# Pairing a minibinder with the edge of a Roadblock domain

The surface this binder covered had three parts: an exposed β-strand, a loop leading into it, and helices on either side. It belonged to a Roadblock/LAMTOR2 domain-containing protein from a Chloroflexota bacterium, and the binder was a 78-residue miniprotein. Every structure and binding effect described here came from prediction, with no laboratory test behind it.

Target sequence: MIQRDRSQALDETLRRLGLVAEGVKTCVVLNDDGFPIAAYTASGSPERDDDPLNAAQVAAVAARLTGQAERTLGRLAQGDMGRLVLEGEHGTLLNCPAGDATLALVIEKGASMGHVMFAAQKAAAEIESILARG

Starting binder: SVDADVEALFADLDPGRNDIIIRGKGSKVTVTLRLPDGSDLDAVFEGFLPAARRFFRAKEVRVIVINDGKTKTATIRN

Predicted structure:
């Protein structure tokens, strides 16, 4: 019951993020072990079954990038990782901390990145709160 | 410029963390590290350059470290 309620709340948060942040193709929540615990893919995504950015692939890429960034910042004694943005030819990957979890988004080229990042920050705060409910 | 683009990207966001931006285009990569206030820009910049050289294999890697309105840059050519 409790696990179902948190899972449903996470799904709702991601769905809302995908609706308010135009250009978001996929969102994933990773727990502190790097495993995906919620995902959302926008309806009408222009890509098909062969899209390499399905939720599982997004989770794997996001977990690897987060881990590398954390190790690098640790070697520099610089403190915690904030947001990580990877802008490339296929679009943009955004990782946002959500407490001990990570919110990862895949964003189409041409999206309003300021708007998306602001919406993602708000969603990350909701995710942190949901996971803290126990 | 890259500095202006980065500042605009984070204008409405909490500056209290280490943000990392990686932009790739062809054979060039730009990696920007935006530090929280109070960070030691010189020390972080000197430590980050070797890490960037090891991690990024593009023909040209532009490294930018920003702290409290100040910027240090370098270009690594592979």
């Amino acid at each position: 019951m409790i696990q179902r309620d948190r899972s449903q709340a996470l799904d709702e948060t991601l769905r809302r993020l995908g609706l308010v942040a135009e250009g978001v193709k996929t969102c994933v929540v990773l727990n502190d072990d790097g495993f995906p615990i919620a995902a959302y893919t926008a309806s009408g995504s222009p890509e098909r079954d062969d899209d390499p950015l399905n939720a599982a692939q997004v989770a794997a890429v996001a977990a690897r990038l987060t881990g590398q960034a954390e190790r690098t910042l640790g070697r520099l004694a610089q403190g915690d990782m904030g947001r990580l943005v990877l802008e490339g030819e296929h679009g943009t990957l955004l990782n946002c901390p959500a407490g001990d979890a990570t919110l990862a988004l895949v964003i189409e080229k041409g999206a309003s990145m300021g708007h998306v990042m602001f919406a993602a920050q708000k969603a990350a705060a909701e995710i942190e709160s949901i996971l803290a409910r126990g | 410029s890259v500095d202006a683009d980065v500042e605009a990207l984070f204008a409405d966001l909490d500056p209290g963390r280490n943000d990392i931006i990686i932009r790739g285009k062809g054979s060039k990569v730009t990696v920007t590290l935006r530090l929280p206030d109070g960070s030691d820009l010189d020390a972080v910049f000197e430590g980050f350059l070797p890490a960037a050289r090891r991690f990024f294999r593009a023909k040209e890697v532009r490294v930018i470290v920003i702290n409290d309105g100040k910027t240090k840059t370098a270009t690594i050519r592979n």

At the start, the binder's first strand ran alongside target Arg83 to Glu87. Its first helix lay against target Met117, its second against Thr72 and Leu76, and its loops met Gln78. Each trial mutated the best design so far, the incumbent, and was compared with it.

## Trial 1: N18P and D19G

In simulations, the N18P and D19G variant bound far less favorably than the starting design. Binder Asn18, just before the first strand, had hydrogen-bonded to target Gln78, Asp80 and Gly82, while Asp19 formed a salt bridge with target Arg83. The variant had no reliable pose. Removing both polar side chains may have unsettled the strand's entrance, and the pair was dropped.

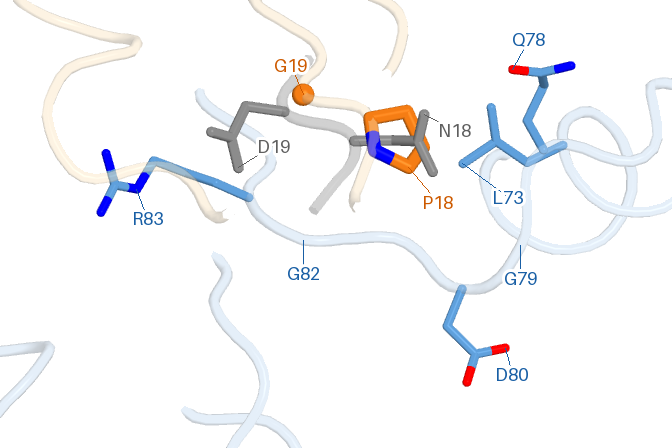
N18P and D19G near target Gln78, Asp80 and Arg83, with old side chains in gray, new ones in orange and target residues in blue. Only one of the repeated predictions is pictured each time, with dashes for its possible hydrogen bonds; a bond that most other predictions lack is treated as absent in the text.

## Trial 2: N18P

N18P alone seemed to lower predicted affinity. Again, the variant could not be placed with confidence. Proline has neither asparagine's side-chain amide nor a backbone NH, and this version of the binder may have depended on their hydrogen bonds to the target loop. Asn18 stayed.

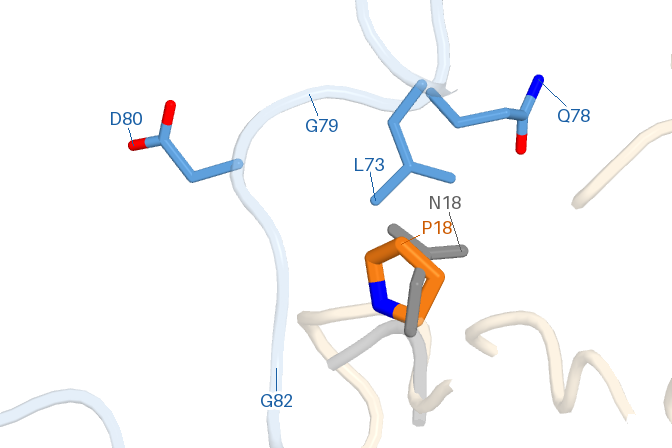
N18P beside target Leu73, Gln78, Asp80 and Gly82.

## Trial 3: R23S

With R23S, predicted binding fell sharply. Arg23, on the binder's first strand, had rested against target Glu87 and formed a salt bridge with it. No dependable pose emerged for serine, which is uncharged and probably too short to replace either interaction. Arginine was retained.

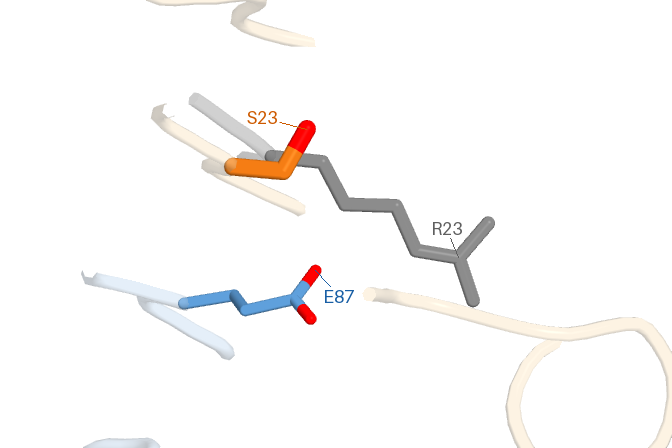
R23S opposite target Glu87.

## Trial 4: I22P

The modelled I22P variant bound much less favorably than the incumbent. Binder Ile22 had made backbone hydrogen bonds with target Val85 and Glu87 and leaned on Leu86. The variant's placement was uncertain, but a proline in mid-strand removes a hydrogen-bond donor and likely disrupted the pairing. It was rejected.

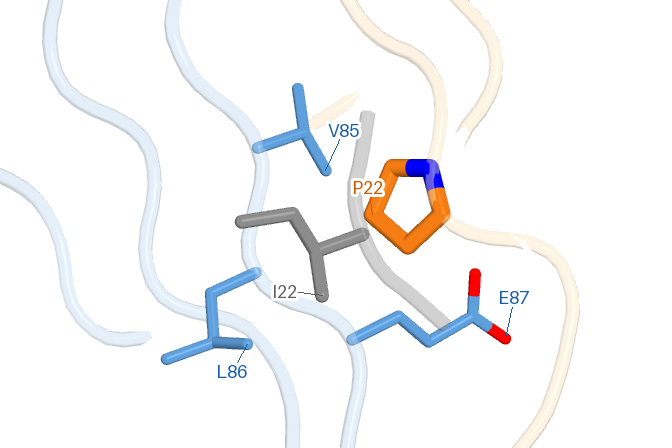
I22P laid onto the earlier design's pose, beside target Val85, Leu86 and Glu87.

## Trial 5: L9Y and L13A

Together, L9Y and L13A raised predicted affinity greatly. In the binder's first helix, Leu9 had contacted target Met117. Tyr9 also reached Val85 and Met113, and its backbone hydrogen-bonded to Arg83. In the following loop, Leu13 had lain against target Arg83, Met117 and Gln121, whereas Ala13 only grazed Arg83.

Binder Arg17 and Ile20 picked up target Met81, although Phe10, Asp14 and Asn18 each gave up an interaction. The larger ring and smaller neighbor may have let the helix settle better on this greasy patch, but neither mutation could be credited separately. Both entered the incumbent.

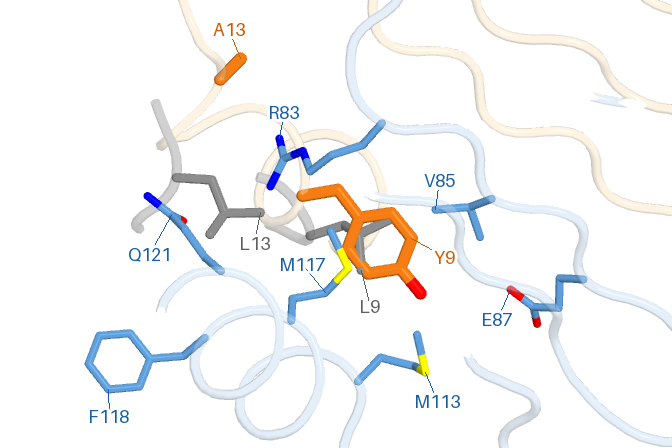
L9Y and L13A among target Arg83, Val85, Met113, Met117 and Gln121.

## Trial 6: D12Q and I22V

With D12Q and I22V, predicted binding went down. Binder loop position 12 brushed target Arg83 and Gln121 before and after, and Val22 preserved isoleucine's backbone bonds and contact with Leu86. Binder Tyr9 traded target Met113 for Arg83. These small shifts did not clearly explain the decline, and neither mutation was kept.

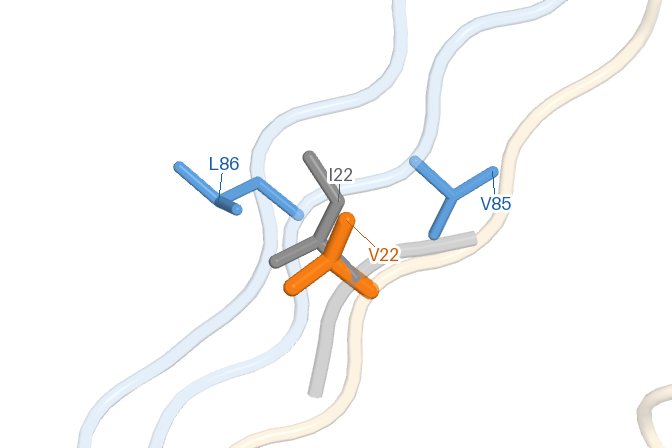
I22V next to target Val85 and Leu86.

## Trial 7: D19Y and I20K

In simulations, the variant carrying D19Y and I20K bound far less favorably. Binder Asp19 had paired with target Arg83, while Ile20 touched Met81 and made backbone bonds to Arg83 and Val85. No trustworthy pose resulted. Lysine's charge plausibly clashed with the hydrophobic surroundings, though the bulky tyrosine could have contributed. The incumbent stood.

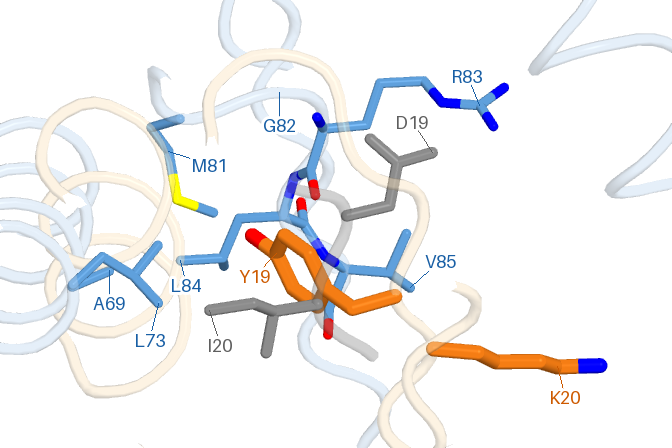
D19Y and I20K laid onto the earlier design's pose, near target Leu73, Met81, Arg83 and Leu84.

## Trial 8: N18P and A51E

N18P combined with A51E appeared to raise predicted affinity. In the binder's second helix, Ala51 had scarcely reached target Thr72. Glu51 lay against it and formed a salt bridge with Arg75. Pro18 surrendered asparagine's bonds to target Gly79 and Asp80 but held on to Leu73 and the backbone bond with Gly82. Binder Leu35 gained contact with target Gln78, while Ile20 lost Met81 and Leu33 lost Leu73.

The salt bridge was an appealing explanation, but A51E was never tried alone. Given trial 2, proline's effect may have depended on the surrounding sequence. Both mutations were carried forward.

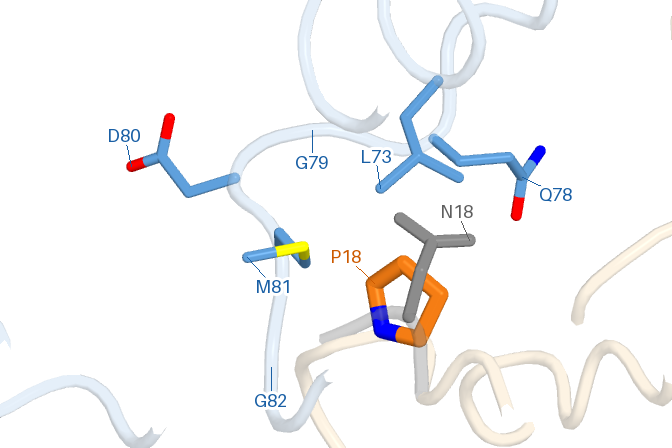
N18P against target Leu73 and the loop from Gln78 to Gly82.

## Trial 9: P36R

With P36R, predicted binding went up. Pro36, in a binder loop, had only skimmed target Gln78. Arg36 packed against that residue, bonded to it through its own backbone, and hydrogen-bonded to the backbone of Ala77. Binder Pro18 also gained target Gln78 and Met81, and Val44 reached Leu76. Arginine supplies hydrogen-bond donors that proline lacks, which probably suited this loop. It joined the incumbent.

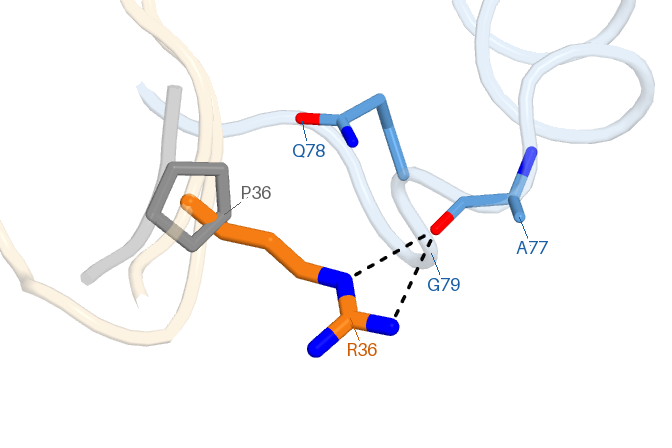
P36R beside target Ala77, Gln78 and Gly79.

## Trial 10: K25R

The simulated K25R variant bound about as favorably as the incumbent. Lys25, at the end of the binder's first strand, had only a glancing contact with target Glu89, and arginine made no lasting contact. One positive side chain apparently served as well as another here, so lysine remained.

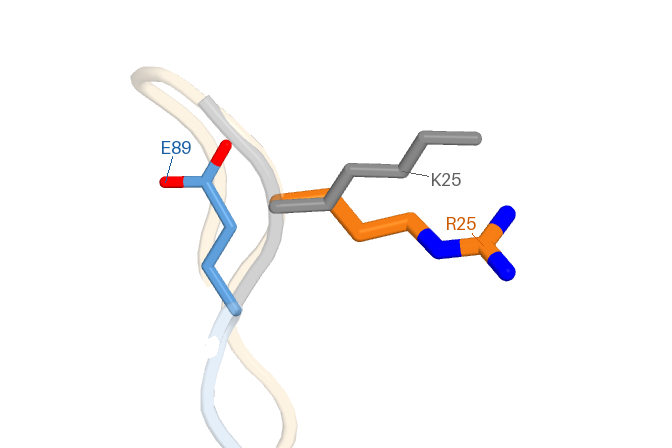
K25R near target Glu89.

## Trial 11: I20F and F55N

I20F with F55N left predicted affinity roughly where it was. Binder Phe20 retained isoleucine's backbone bonds and contacts with target Leu73 and Leu84, and added Ala69. In the second helix, Phe55 no longer had a stable target contact, and Asn55 merely brushed Thr72. Binder Glu51 gained packing against target Arg75. The site seemed to have room for an aromatic ring, but the pair offered no net benefit and was set aside.

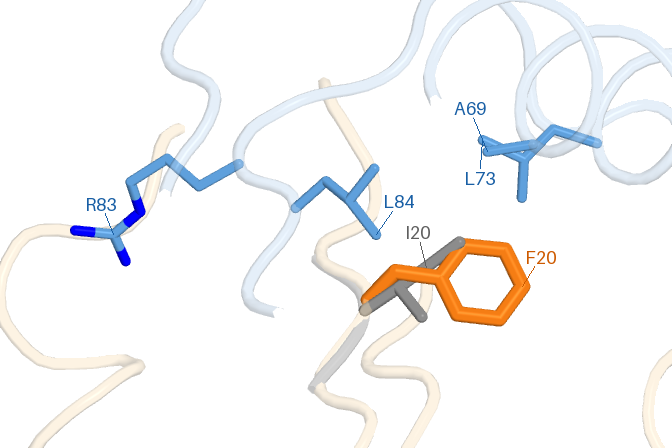
I20F among target Ala69, Leu73, Arg83 and Leu84.

## Trial 12: P18E and S39Q

Making P18E and S39Q sent predicted binding steeply down. Binder Glu18 kept target Leu73 and Gly82 and added a backbone bond with Asp80, but lost proline's contacts with Gln78 and Met81. In another binder loop, Ser39 had hydrogen-bonded to target Gln78, whereas Gln39 hardly touched it. Binder Leu35 and Arg36 also let go of Gln78. The collective loss around that residue probably mattered, and both mutations were discarded.

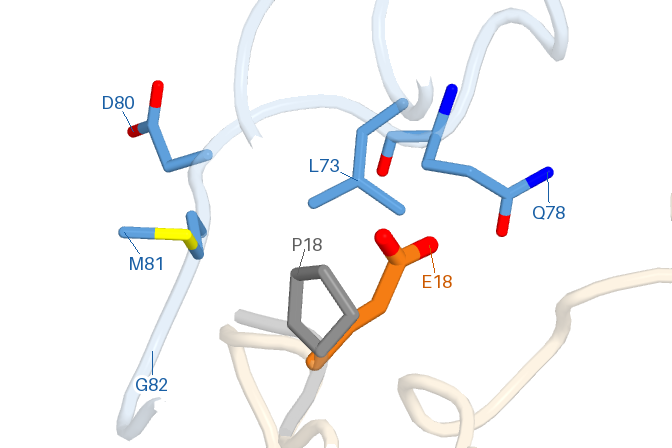
P18E near target Leu73, Gln78, Asp80, Met81 and Gly82.

## Trial 13: D19S

In simulations, D19S bound about as well as the incumbent. Binder Ser19 still lay against target Arg83 but lacked aspartate's salt bridge and hydrogen bond. Elsewhere, binder Ala13 and Leu33 gained contacts, Phe48 lost one, and Ile20 shifted from target Leu73 to Met81. The salt bridge thus looked dispensable in this design, though without an improvement Asp19 stayed.

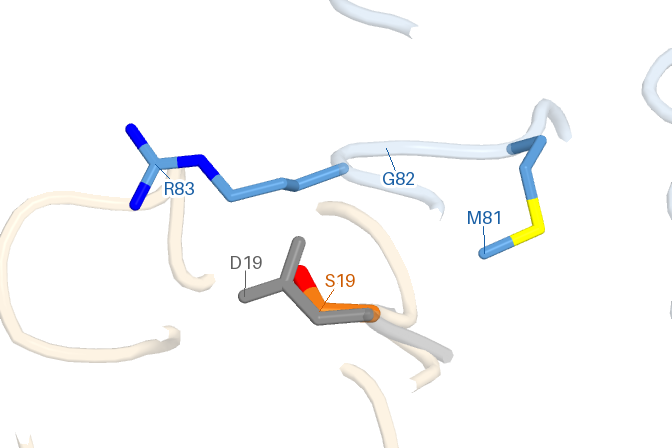
D19S beside target Met81, Gly82 and Arg83.

## Trial 14: L35V

L35V seemed to leave predicted affinity unchanged. Both side chains touched target Gln78 from the binder's loop, although binder Val44 lost contact with target Leu76. A smaller hydrophobic residue apparently sufficed, but the incumbent kept leucine.

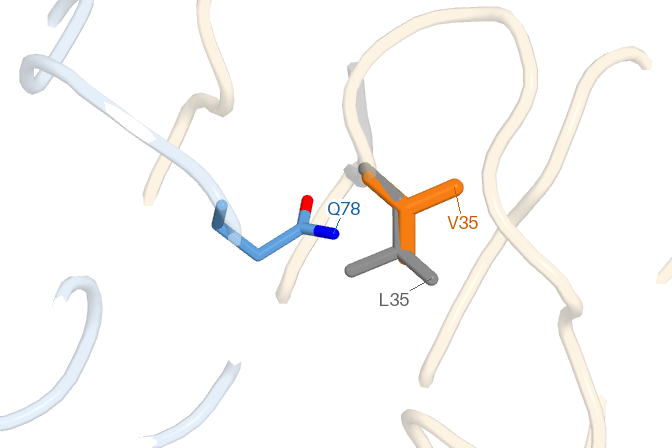
L35V against target Gln78.

## Trial 15: R36W

With R36W, predicted binding dropped. Binder Trp36 packed against and hydrogen-bonded to target Gln78, but lacked arginine's bond to the Ala77 backbone. Binder Pro18, Leu35 and Val44 lost contacts with target Met81, Gln78 and Leu76, respectively. The rigid ring may have fitted this loop less well than flexible arginine, which was retained.

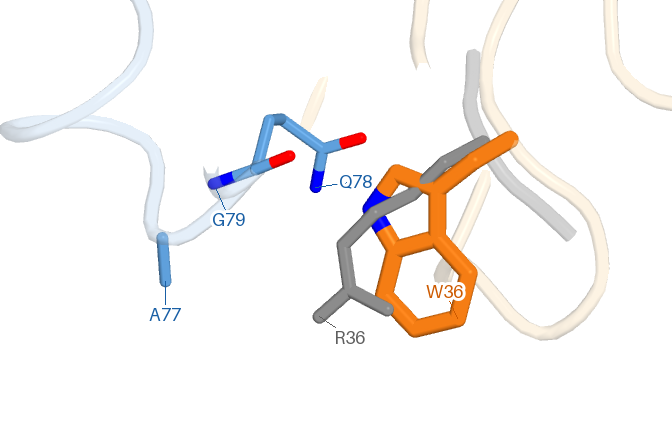
R36W beside target Ala77, Gln78 and Gly79.

## Trial 16: D12G and I21V

The modelled variant with D12G and I21V bound more favorably than the incumbent. Binder Gly12, like aspartate, only grazed target Arg83 and Gln121, and Val21 still met Val85 across the strands. Binder Phe10 gained a backbone bond to target Arg83, while Tyr9 lost Met117. Glycine may have let the loop adjust, but the contacts did not settle which mutation helped. Both were adopted.

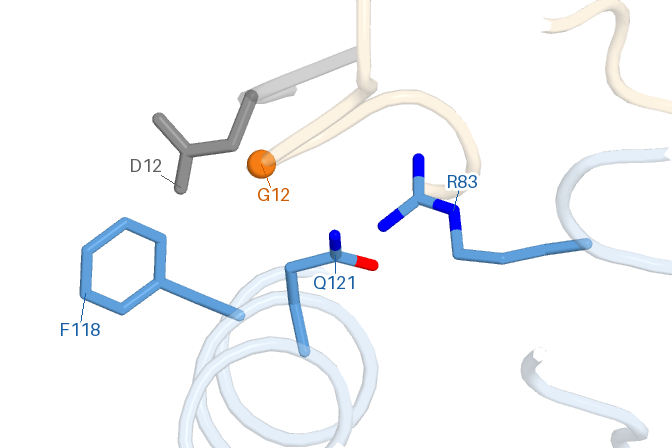
D12G near target Arg83, Phe118 and Gln121.

## Trial 17: P18E

P18E alone lowered predicted affinity. Binder Glu18 kept target Gln78 and the backbone bond with Gly82, but lost proline's packing against Leu73 and Met81. Binder Leu35 lost target Gln78, and Arg36 lost hydrogen bonds to Ala77 and Gln78. As in trial 12, glutamate seemed to disturb the neighboring loop contacts, so proline stayed.

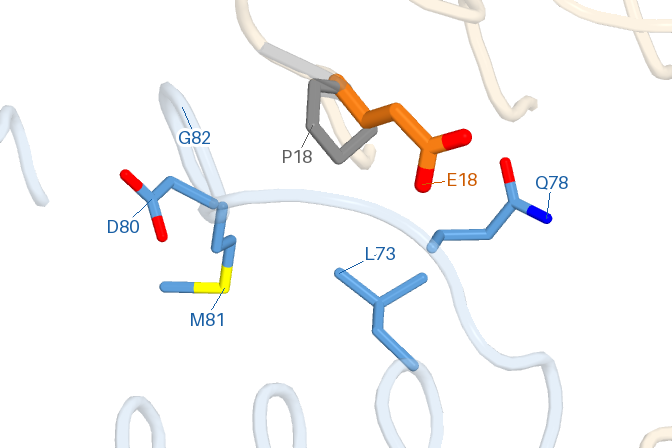
P18E beside target Leu73, Gln78, Asp80, Met81 and Gly82.

## The resulting design

The best design came from trial 16 and carried L9Y, D12G, L13A, N18P, I21V, P36R and A51E. Its interface was modelled with confidence, and its predicted binding was far better than the starting design's.

Final binder: SVDADVEAYFAGADPGRPDIVIRGKGSKVTVTLRLRDGSDLDAVFEGFLPEARRFFRAKEVRVIVINDGKTKTATIRN

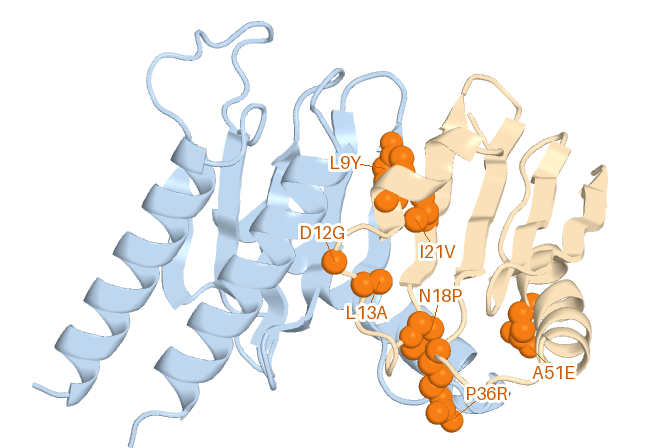
The final complex, with the target in pale blue, the binder in pale orange and side chains that differ from the start as orange spheres.

## What this target wants

The predictions favored an unbroken binder strand, with positions 20, 22 and 24 making backbone bonds to target Arg83, Val85 and Glu87. The preferred designs had hydrophobic side chains at 20 to 22 and arginine at 23, facing target Glu87. The charge at binder position 19 mattered less.

At the target loop around Gln78, they favored flexible, hydrogen-bonding Arg36, supported by a hydrophobic residue at 35 and small, polar Ser39. Compact Pro18 suited the later designs, though not the starting one.

On the flanks, the favored residues arrived in pairs, so their individual value remained uncertain. They included aromatic Tyr9 over target Val85 and Met113, small residues at binder positions 12 and 13, and acidic Glu51 opposite target Arg75.

The predictions argued against proline at binder position 22, serine at 23, glutamate at 18 and tryptophan at 36. Lysine at 20 and glutamine at 39 were also suspect, although each was tried only alongside another mutation.